# A minibinder against an ABM domain-containing protein, edit by edit

We begin with a 94-residue minibinder that sat with its strands and loops against a mostly loop-covered patch of its target, an ABM domain-containing protein.

The target: MIVRMWEAKAEPYGFADLITWVCETALPEFEHDPLHLSSEVFSSTDHRLVVISKWRSSPQALPDPPPTLVTRPPHSWDFTQVDR

The starting binder: SSKLYFAFVIKKNEDGTATLYFVYFSEKDAKDFKAGKENGNYTLVEADSAEEAKAALRELIPGLSEERADKLVDGALADPDEAAEVTGELPELQ

Computed backbone of the complex, before any changes:
Amino acid sequence: MIVRMWEAKAEPYGFADLITWVCETALPEFEHDPLHLSSEVFSSTDHRLVVISKWRSSPQALPDPPPTLVTRPPHSWDFTQVDR
Amino acid sequence: SSKLYFAFVIKKNEDGTATLYFVYFSEKDAKDFKAGKENGNYTLVEADSAEEAKAALRELIPGLSEERADKLVDGALADPDEAAEVTGELPELQ
Repeated sequence: MIVRMWEAKAEPYGFADLITWVCETALPEFEHDPLHLSSEVFSSTDHRLVVISKWRSSPQALPDPPPTLVTRPPHSWDFTQVDR
Repeated sequence: SSKLYFAFVIKKNEDGTATLYFVYFSEKDAKDFKAGKENGNYTLVEADSAEEAKAALRELIPGLSEERADKLVDGALADPDEAAEVTGELPELQ
């Protein structure tokens, strides 16, 4: 299992639109991939948006958001679960 | 009916090799696939047993060895949240 963390910083005026775009446009592209297990979306009071997606293998990249909604390009990192 | 469902896709790697991803499908996933919902370029494998699934997979991919078919089917059943994978050059995966 691979976990991909995607993080974006929104313009304050674009934050609600960024959340809508992630949930209604970007993430639905994952729902048709059998390698995708789940995605969760988290927001912060300082207008950060985080998507945690879990994959059997070969994670997809989220498409680029509308550039007017974000202060800079989003970042992403891949993780493997640490067994406890 | 108590059927087993799987799906596979072959993805080309940057180095010219390819990886076959083989996943267990739930009954819901199989129903959605049969209803024409888009699942990329995946191929459904439907069988009444693991041994029938291995035989069906080797029929769909004639170059696939028995050992690799065993690894794919047995691996997907052992961990439904993981993809079973084999990597090689495309003639070996046909």

Every structure here was computed, and every verdict on binding is a prediction from a modelled interface, not a measurement.

From the binder's second strand, Y21 lay against target L35, S57 and S58, V23 against target R56, and F25 against target P34. Binder Y42, in a loop, also met that proline and hydrogen-bonded to target D33. In a later binder loop, the P80 backbone bonded to target R56, A83 rested on the same arginine, and E82 reached target M1. Binder E85, on the fourth strand, hydrogen-bonded to target S57.

Each step edited the best design so far, and only edits that improved on it were carried forward.

## Step 1: E82F and E85S

These edits replaced E82, which leaned on target M1 and bonded to its backbone, and E85, the partner of target S57. So, the variant versus the start: it was predicted to bind more weakly, and was set aside. No reliable binding position emerged. Losing the glutamates' hydrogen bonds may explain this, though neither edit can be singled out.

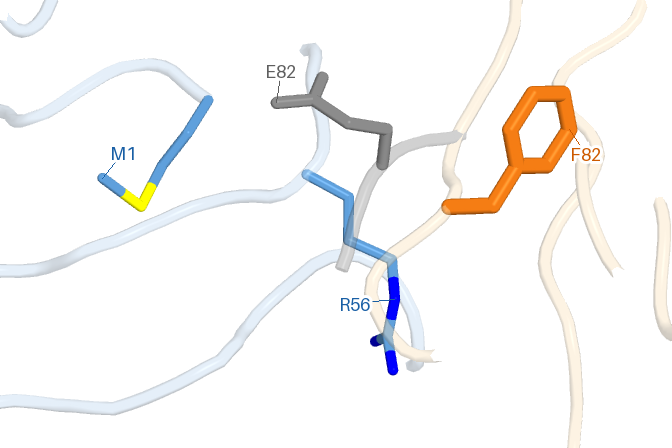
E82F overlaid on the earlier pose, with the old side chain gray, the new one orange, and target M1 and R56 blue. Dashes in these pictures mark polar contacts in a single prediction; the discussion ignores those that don't recur across predictions.

## Step 2: F25L and D29E

F25 had rested on target P34, while D29, in the first helix, had no lasting contact. Following these edits, predicted binding was enhanced, and both were kept. L25 only grazed target P34 and R56, but E29 formed a salt bridge with that arginine. Glutamate's extra carbon probably supplied the reach, although the smaller leucine may have contributed.

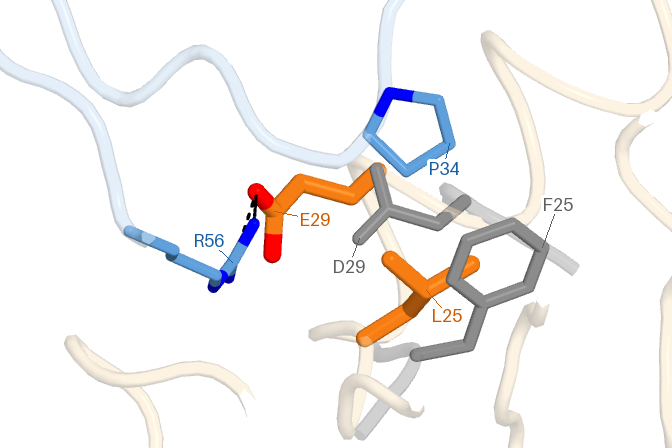
F25L and D29E beside target P34 and R56.

## Step 3: K11Q

In the best design so far, K11 on the first strand hydrogen-bonded to target S58. Under K11Q, modelled binding was far worse, and the binder could not be placed with confidence. Glutamine can also donate hydrogen bonds, so lysine's length or charge was probably what mattered.

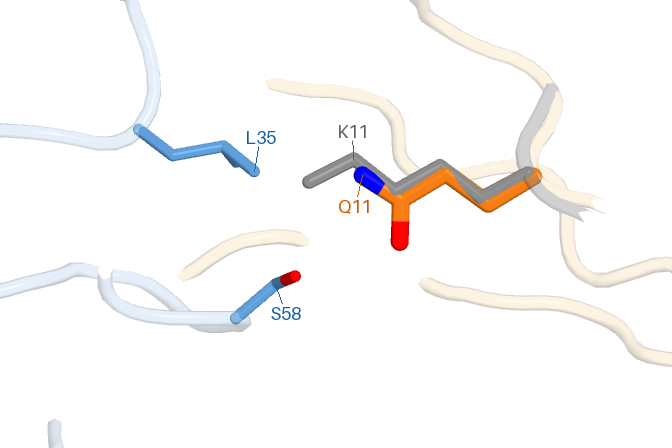
K11Q overlaid on the earlier pose, near target L35 and S58.

## Step 4: E29Y and E82W

Aromatic rings replaced E29, paired with target R56, and E82, bonded to the target's M1 backbone. Where these edits were made, predicted affinity fell sharply. There was no trustworthy pose to inspect. Neither ring offers a negative charge, and their bulk may have added to the cost.

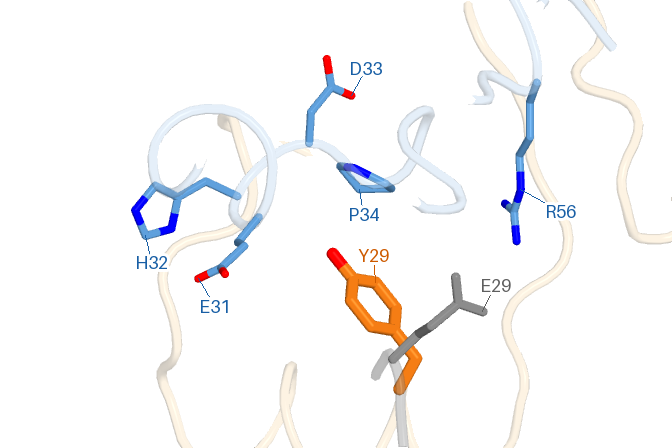
E29Y with target E31, H32, D33, P34 and R56.

## Step 5: Y42M and E85S

Y42 had bonded to target D33 and lain along target D33, P34 and L35, while E85 held target S57. In the prediction, changing them seemed to hurt. The binder sat differently, with M42 brushing target L35 and R56 and S85 finding no stable partner. Serine was probably too short, and flexible methionine may be a poor substitute for a flat ring.

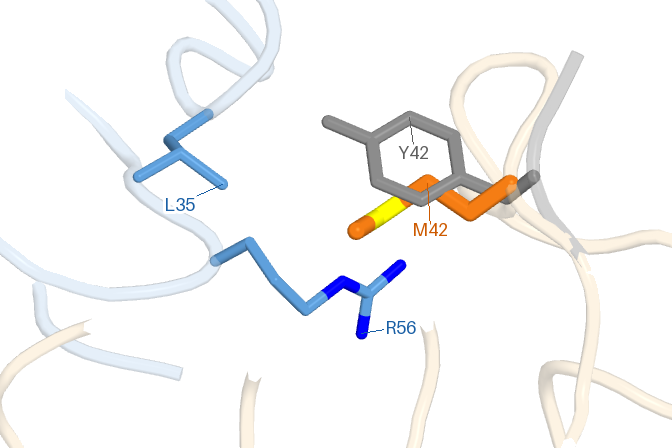
Y42M near target L35 and R56, with the old binder overlaid on the new pose.

## Step 6: Y42F and E82R

Here Y42 lost the hydroxyl available to target D33, and E82, beside target M1, reversed its charge. The computed verdict against this target was essentially no effect, so neither edit was kept. In an altered pose, F42 met target P34, L35 and R56, and R82 made a backbone hydrogen bond with target S57. The new contacts may have offset the lost ones.

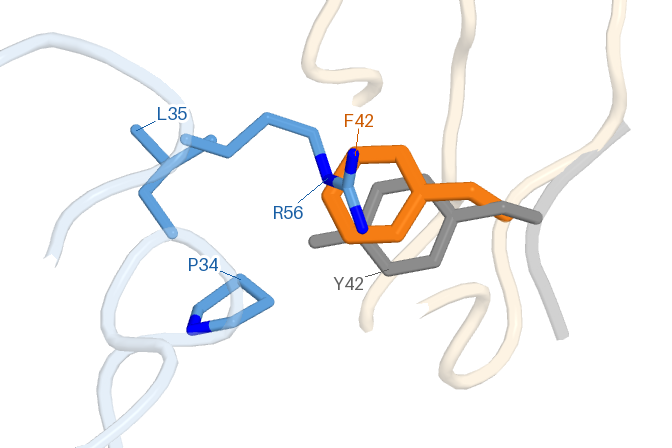
Y42F near target P34, L35 and R56, with the old binder overlaid on the new pose.

## Step 7: G36N

G36, in the first helix, just skimmed target H32. So, G36N versus the best design so far: the variant was expected to bind far more weakly. It had no dependable pose. Perhaps there was no room for a side chain, or the backbone needed a shape that glycine adopts most easily.

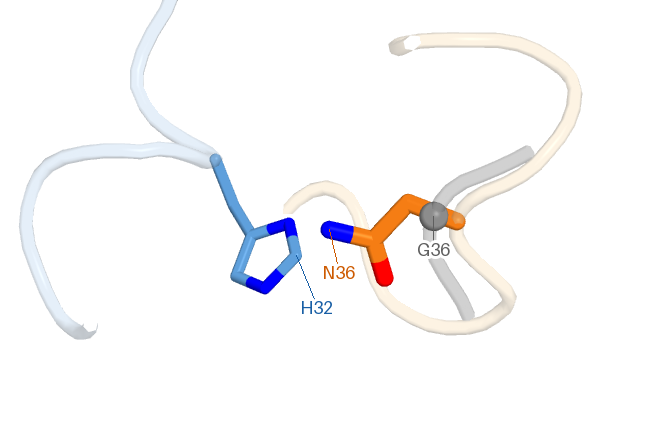
G36N overlaid on the earlier pose, beside target H32.

## Step 8: G36A and D74E

The same glycine near target H32 now gained just a methyl group, while D74, a third-helix residue without steady contact, was lengthened. Following these edits, predicted binding was greatly reduced, again with no convincing placement. Together with G36N, this suggests that even alanine is too much, although D74E cannot be cleared.

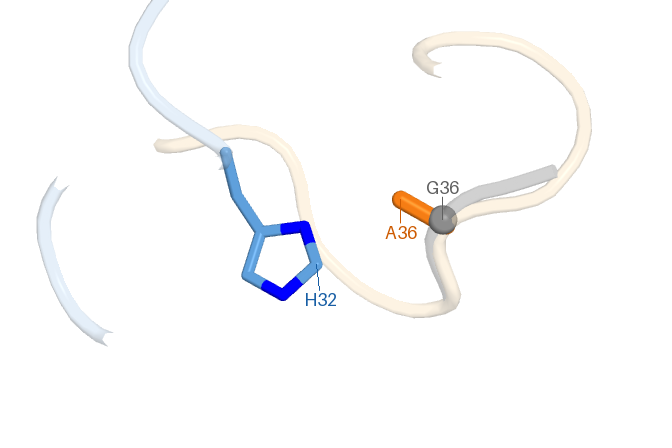
G36A overlaid on the earlier pose, beside target H32.

## Step 9: E29Q

This edit kept the size of E29, the salt-bridge partner of target R56, but removed its charge. Under E29Q, computed binding was worse. Q29 made only glancing contact with target P34, H36 and R56. Binder Y24 lost its backbone bond to target R56, and binder F33 left target P34, though L25 settled onto that proline and binder N39 onto target H32. The charge probably anchored this region.

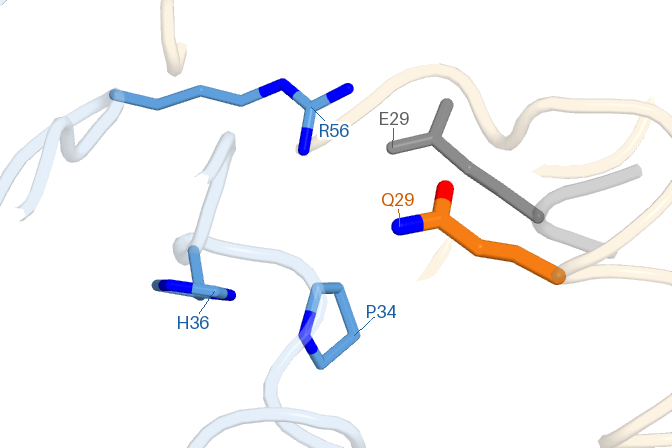
E29Q with target P34, H36 and R56.

## Step 10: D32K

D32, also in the first helix, had no regular partner on the target. Where it became lysine, predicted affinity climbed steeply, and the edit was carried forward. K32 formed a salt bridge with target E31. Binder F33 gained contact with target H32 and D33, and binder N39 with target H32, while Y42 let go of target D33 and L35. Offering a positive charge to an acidic neighbor probably drew the helix in.

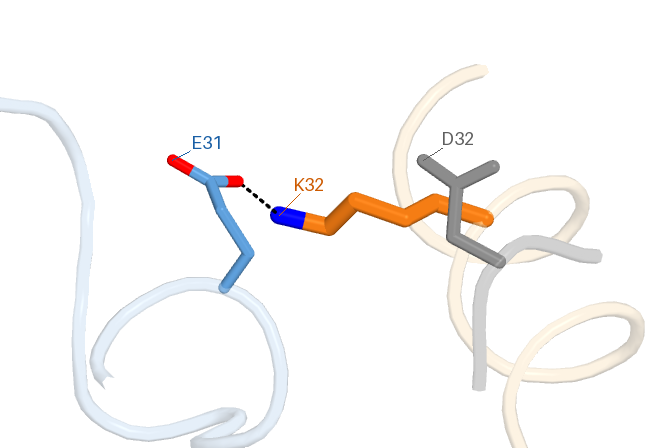
D32K beside target E31.

## Step 11: A83E and E85Y

Loop residue A83 had lightly touched target L35, R56 and S57, and E85 had bonded to that serine. These changes seemed to hurt predicted binding badly. E83 took over the bond to target S57, but Y85 found no lasting contact, binder K11 lost target S58, and binder Y21 lost both serines. Holding the serine from another position apparently did not preserve the surrounding fit.

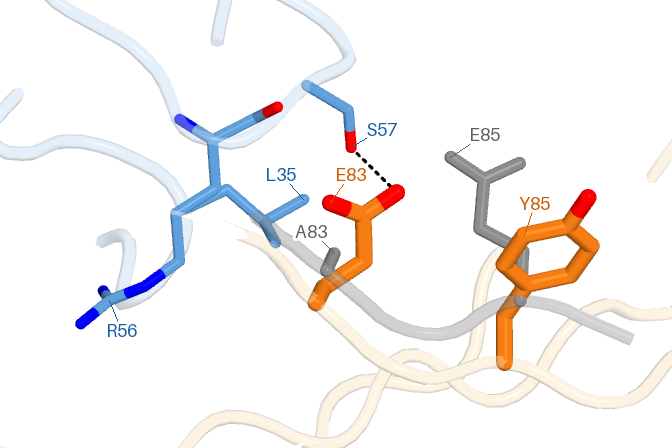
A83E and E85Y with target L35, R56 and S57.

## Step 12: Y21I and E29R

Y21 had covered target L35, S57 and S58, and E29 had paired with target R56. Against this target, the edits were computed to be strongly unfavorable. I21 scarcely reached target L35. R29 bonded to the backbone of target D33 and H36 but brought positive charge close to target R56. The binder's K32 salt bridge and E85 hydrogen bond also disappeared. Repulsion and lost packing may both have contributed.

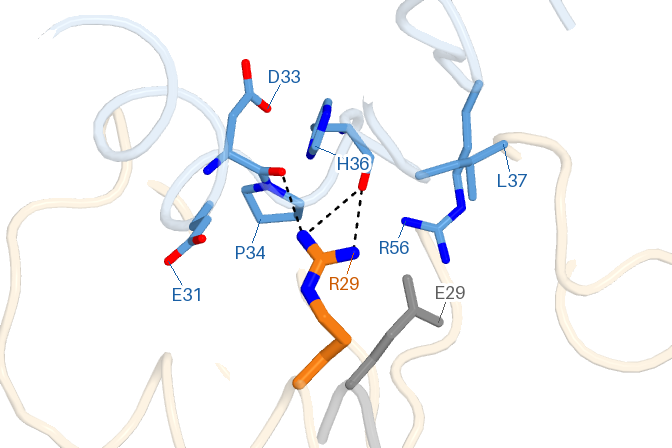
E29R with target residues including D33, H36 and R56.

## Step 13: Y42N and A83H

Y42 by now rested only on target P34, and A83 grazed target L35, R56 and S57. So, this variant versus the best design so far: far weaker predicted binding. N42 still met the proline, H83 met target S57, and binder K11 gained bonds to target D33 and the target's S58 backbone. However, the binder lost its K32 salt bridge and the backbone bonds from Y24 and P80 to target R56. Those losses probably outweighed the gains.

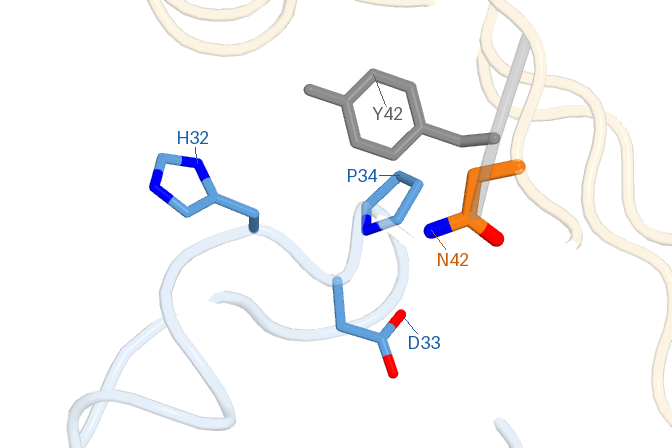
Y42N with target H32, D33 and P34.

## Step 14: A7N

A7, on the first strand, sat against target P34. Following A7N, modelled binding was reduced. N7 kept that contact, but binder K11 traded target S58 for a salt bridge with target D33, and binder Y21 and E85 both lost target S57. A larger, polar side chain against the proline may have nudged the sheet out of place.

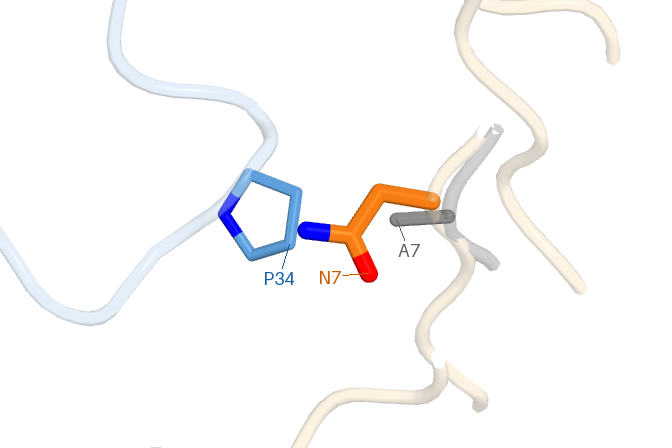
A7N beside target P34.

## Step 15: N39S

N39, in the first helix, leaned on target H32. Under N39S, predicted binding was about the same, and asparagine stayed. Serine touched the same histidine, suggesting that this contact did not need the amide.

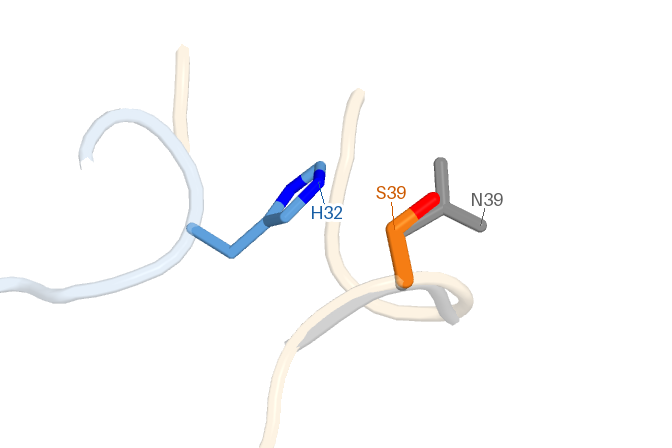
N39S beside target H32.

## Step 16: N39D

The same neighbor of target H32 now took a negative charge with little change of shape. Where N39D was made, expected affinity was roughly preserved, and the edit was not adopted. D39 still lay against the histidine, so charge seemed to matter little here.

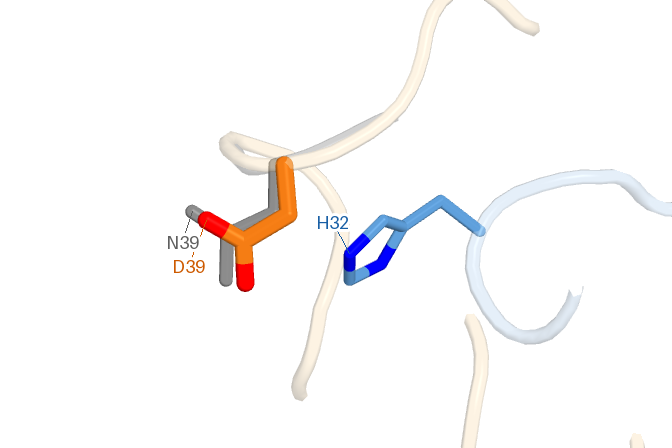
N39D beside target H32.

## Step 17: D81N

Loop residue D81 had faint contacts with target M1, L37, W55 and R56. Neutralizing it seemed to do almost nothing in the prediction, and aspartate remained. N81 settled against target L37, a contact apparently too modest to matter.

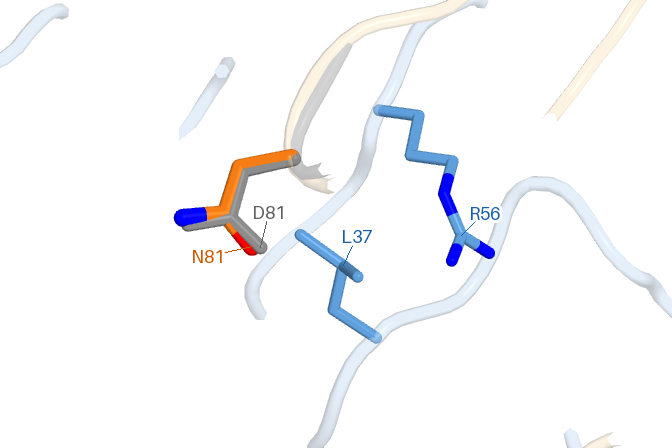
D81N with target L37 and R56.

## Step 18: E82D

This edit shortened the acid that bonded to the target's M1 backbone. The computed effect was negligible, and glutamate stayed. D82 merely brushed target M1 and R56, which suggests that the hydrogen bond was worth little by itself.

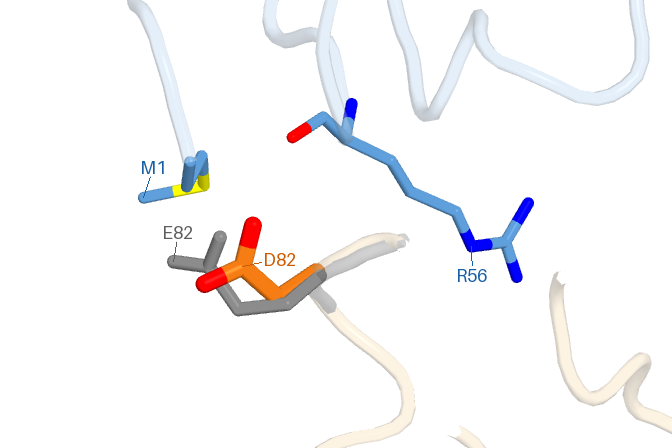
E82D with target M1 and R56.

## Step 19: F33Y and L60I

Binder F33 lay across target H32, D33 and P34, while L60, in the second helix, had no sustained contact. So, the variant versus the best design so far: they were predicted to bind about equally, and neither edit was kept. Y33 retained the packing and added a hydrogen bond to the target's D33 backbone. That bond may only have repaid the cost of taking the hydroxyl out of water.

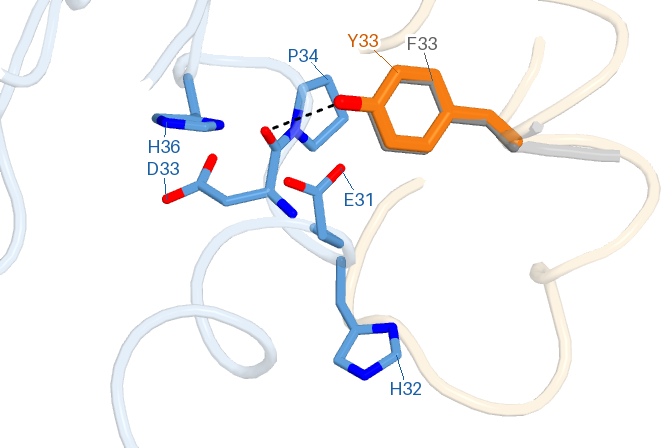
F33Y with target E31, H32, D33, P34 and H36.

## The final design: F25L, D29E and D32K

The best design overall came from step 10. It had a confidently modelled interface and was predicted to bind far better than the start.

Its sequence: SSKLYFAFVIKKNEDGTATLYFVYLSEKEAKKFKAGKENGNYTLVEADSAEEAKAALRELIPGLSEERADKLVDGALADPDEAAEVTGELPELQ

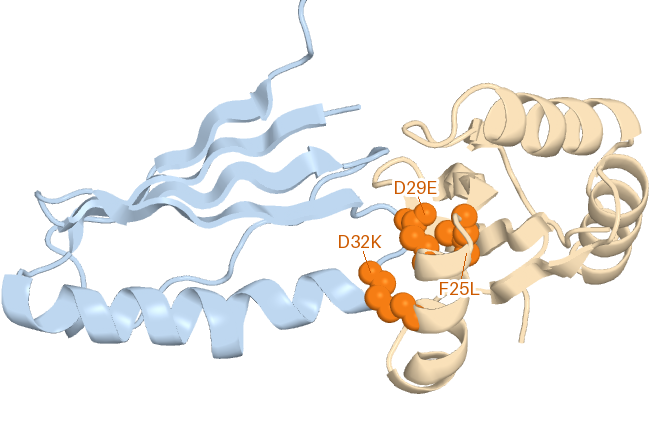
The final complex, with the target pale blue, the binder pale orange, and the side chains from F25L, D29E and D32K as orange spheres.

## What this target wants

The predictions favored complementary charges on the binder's first helix: glutamate at 29 for target R56, and lysine at 32 for target E31. Around target P34, they favored nonpolar packing from binder A7, V9 and the rings at 33 and 42, where variants with either phenylalanine or tyrosine fared alike. At the target's R56 to S58 loop, they favored the long polar side chains of binder K11 and E85, packing from Y21 and V23, and backbone bonds from Y24 and P80. The evidence for binder positions 21, 33, 42 and 85 came only from paired edits.

Binder positions 39, 81 and 82 tolerated modest polar swaps. The predictions argued against removing the charge at 11 or 29, giving G36 a side chain, or putting a larger polar residue at 7. Less certainly, they disfavored aromatics at 82 and bulk at 83. An added hydrogen bond was no guarantee of better predicted binding, particularly when established contacts were lost along the way.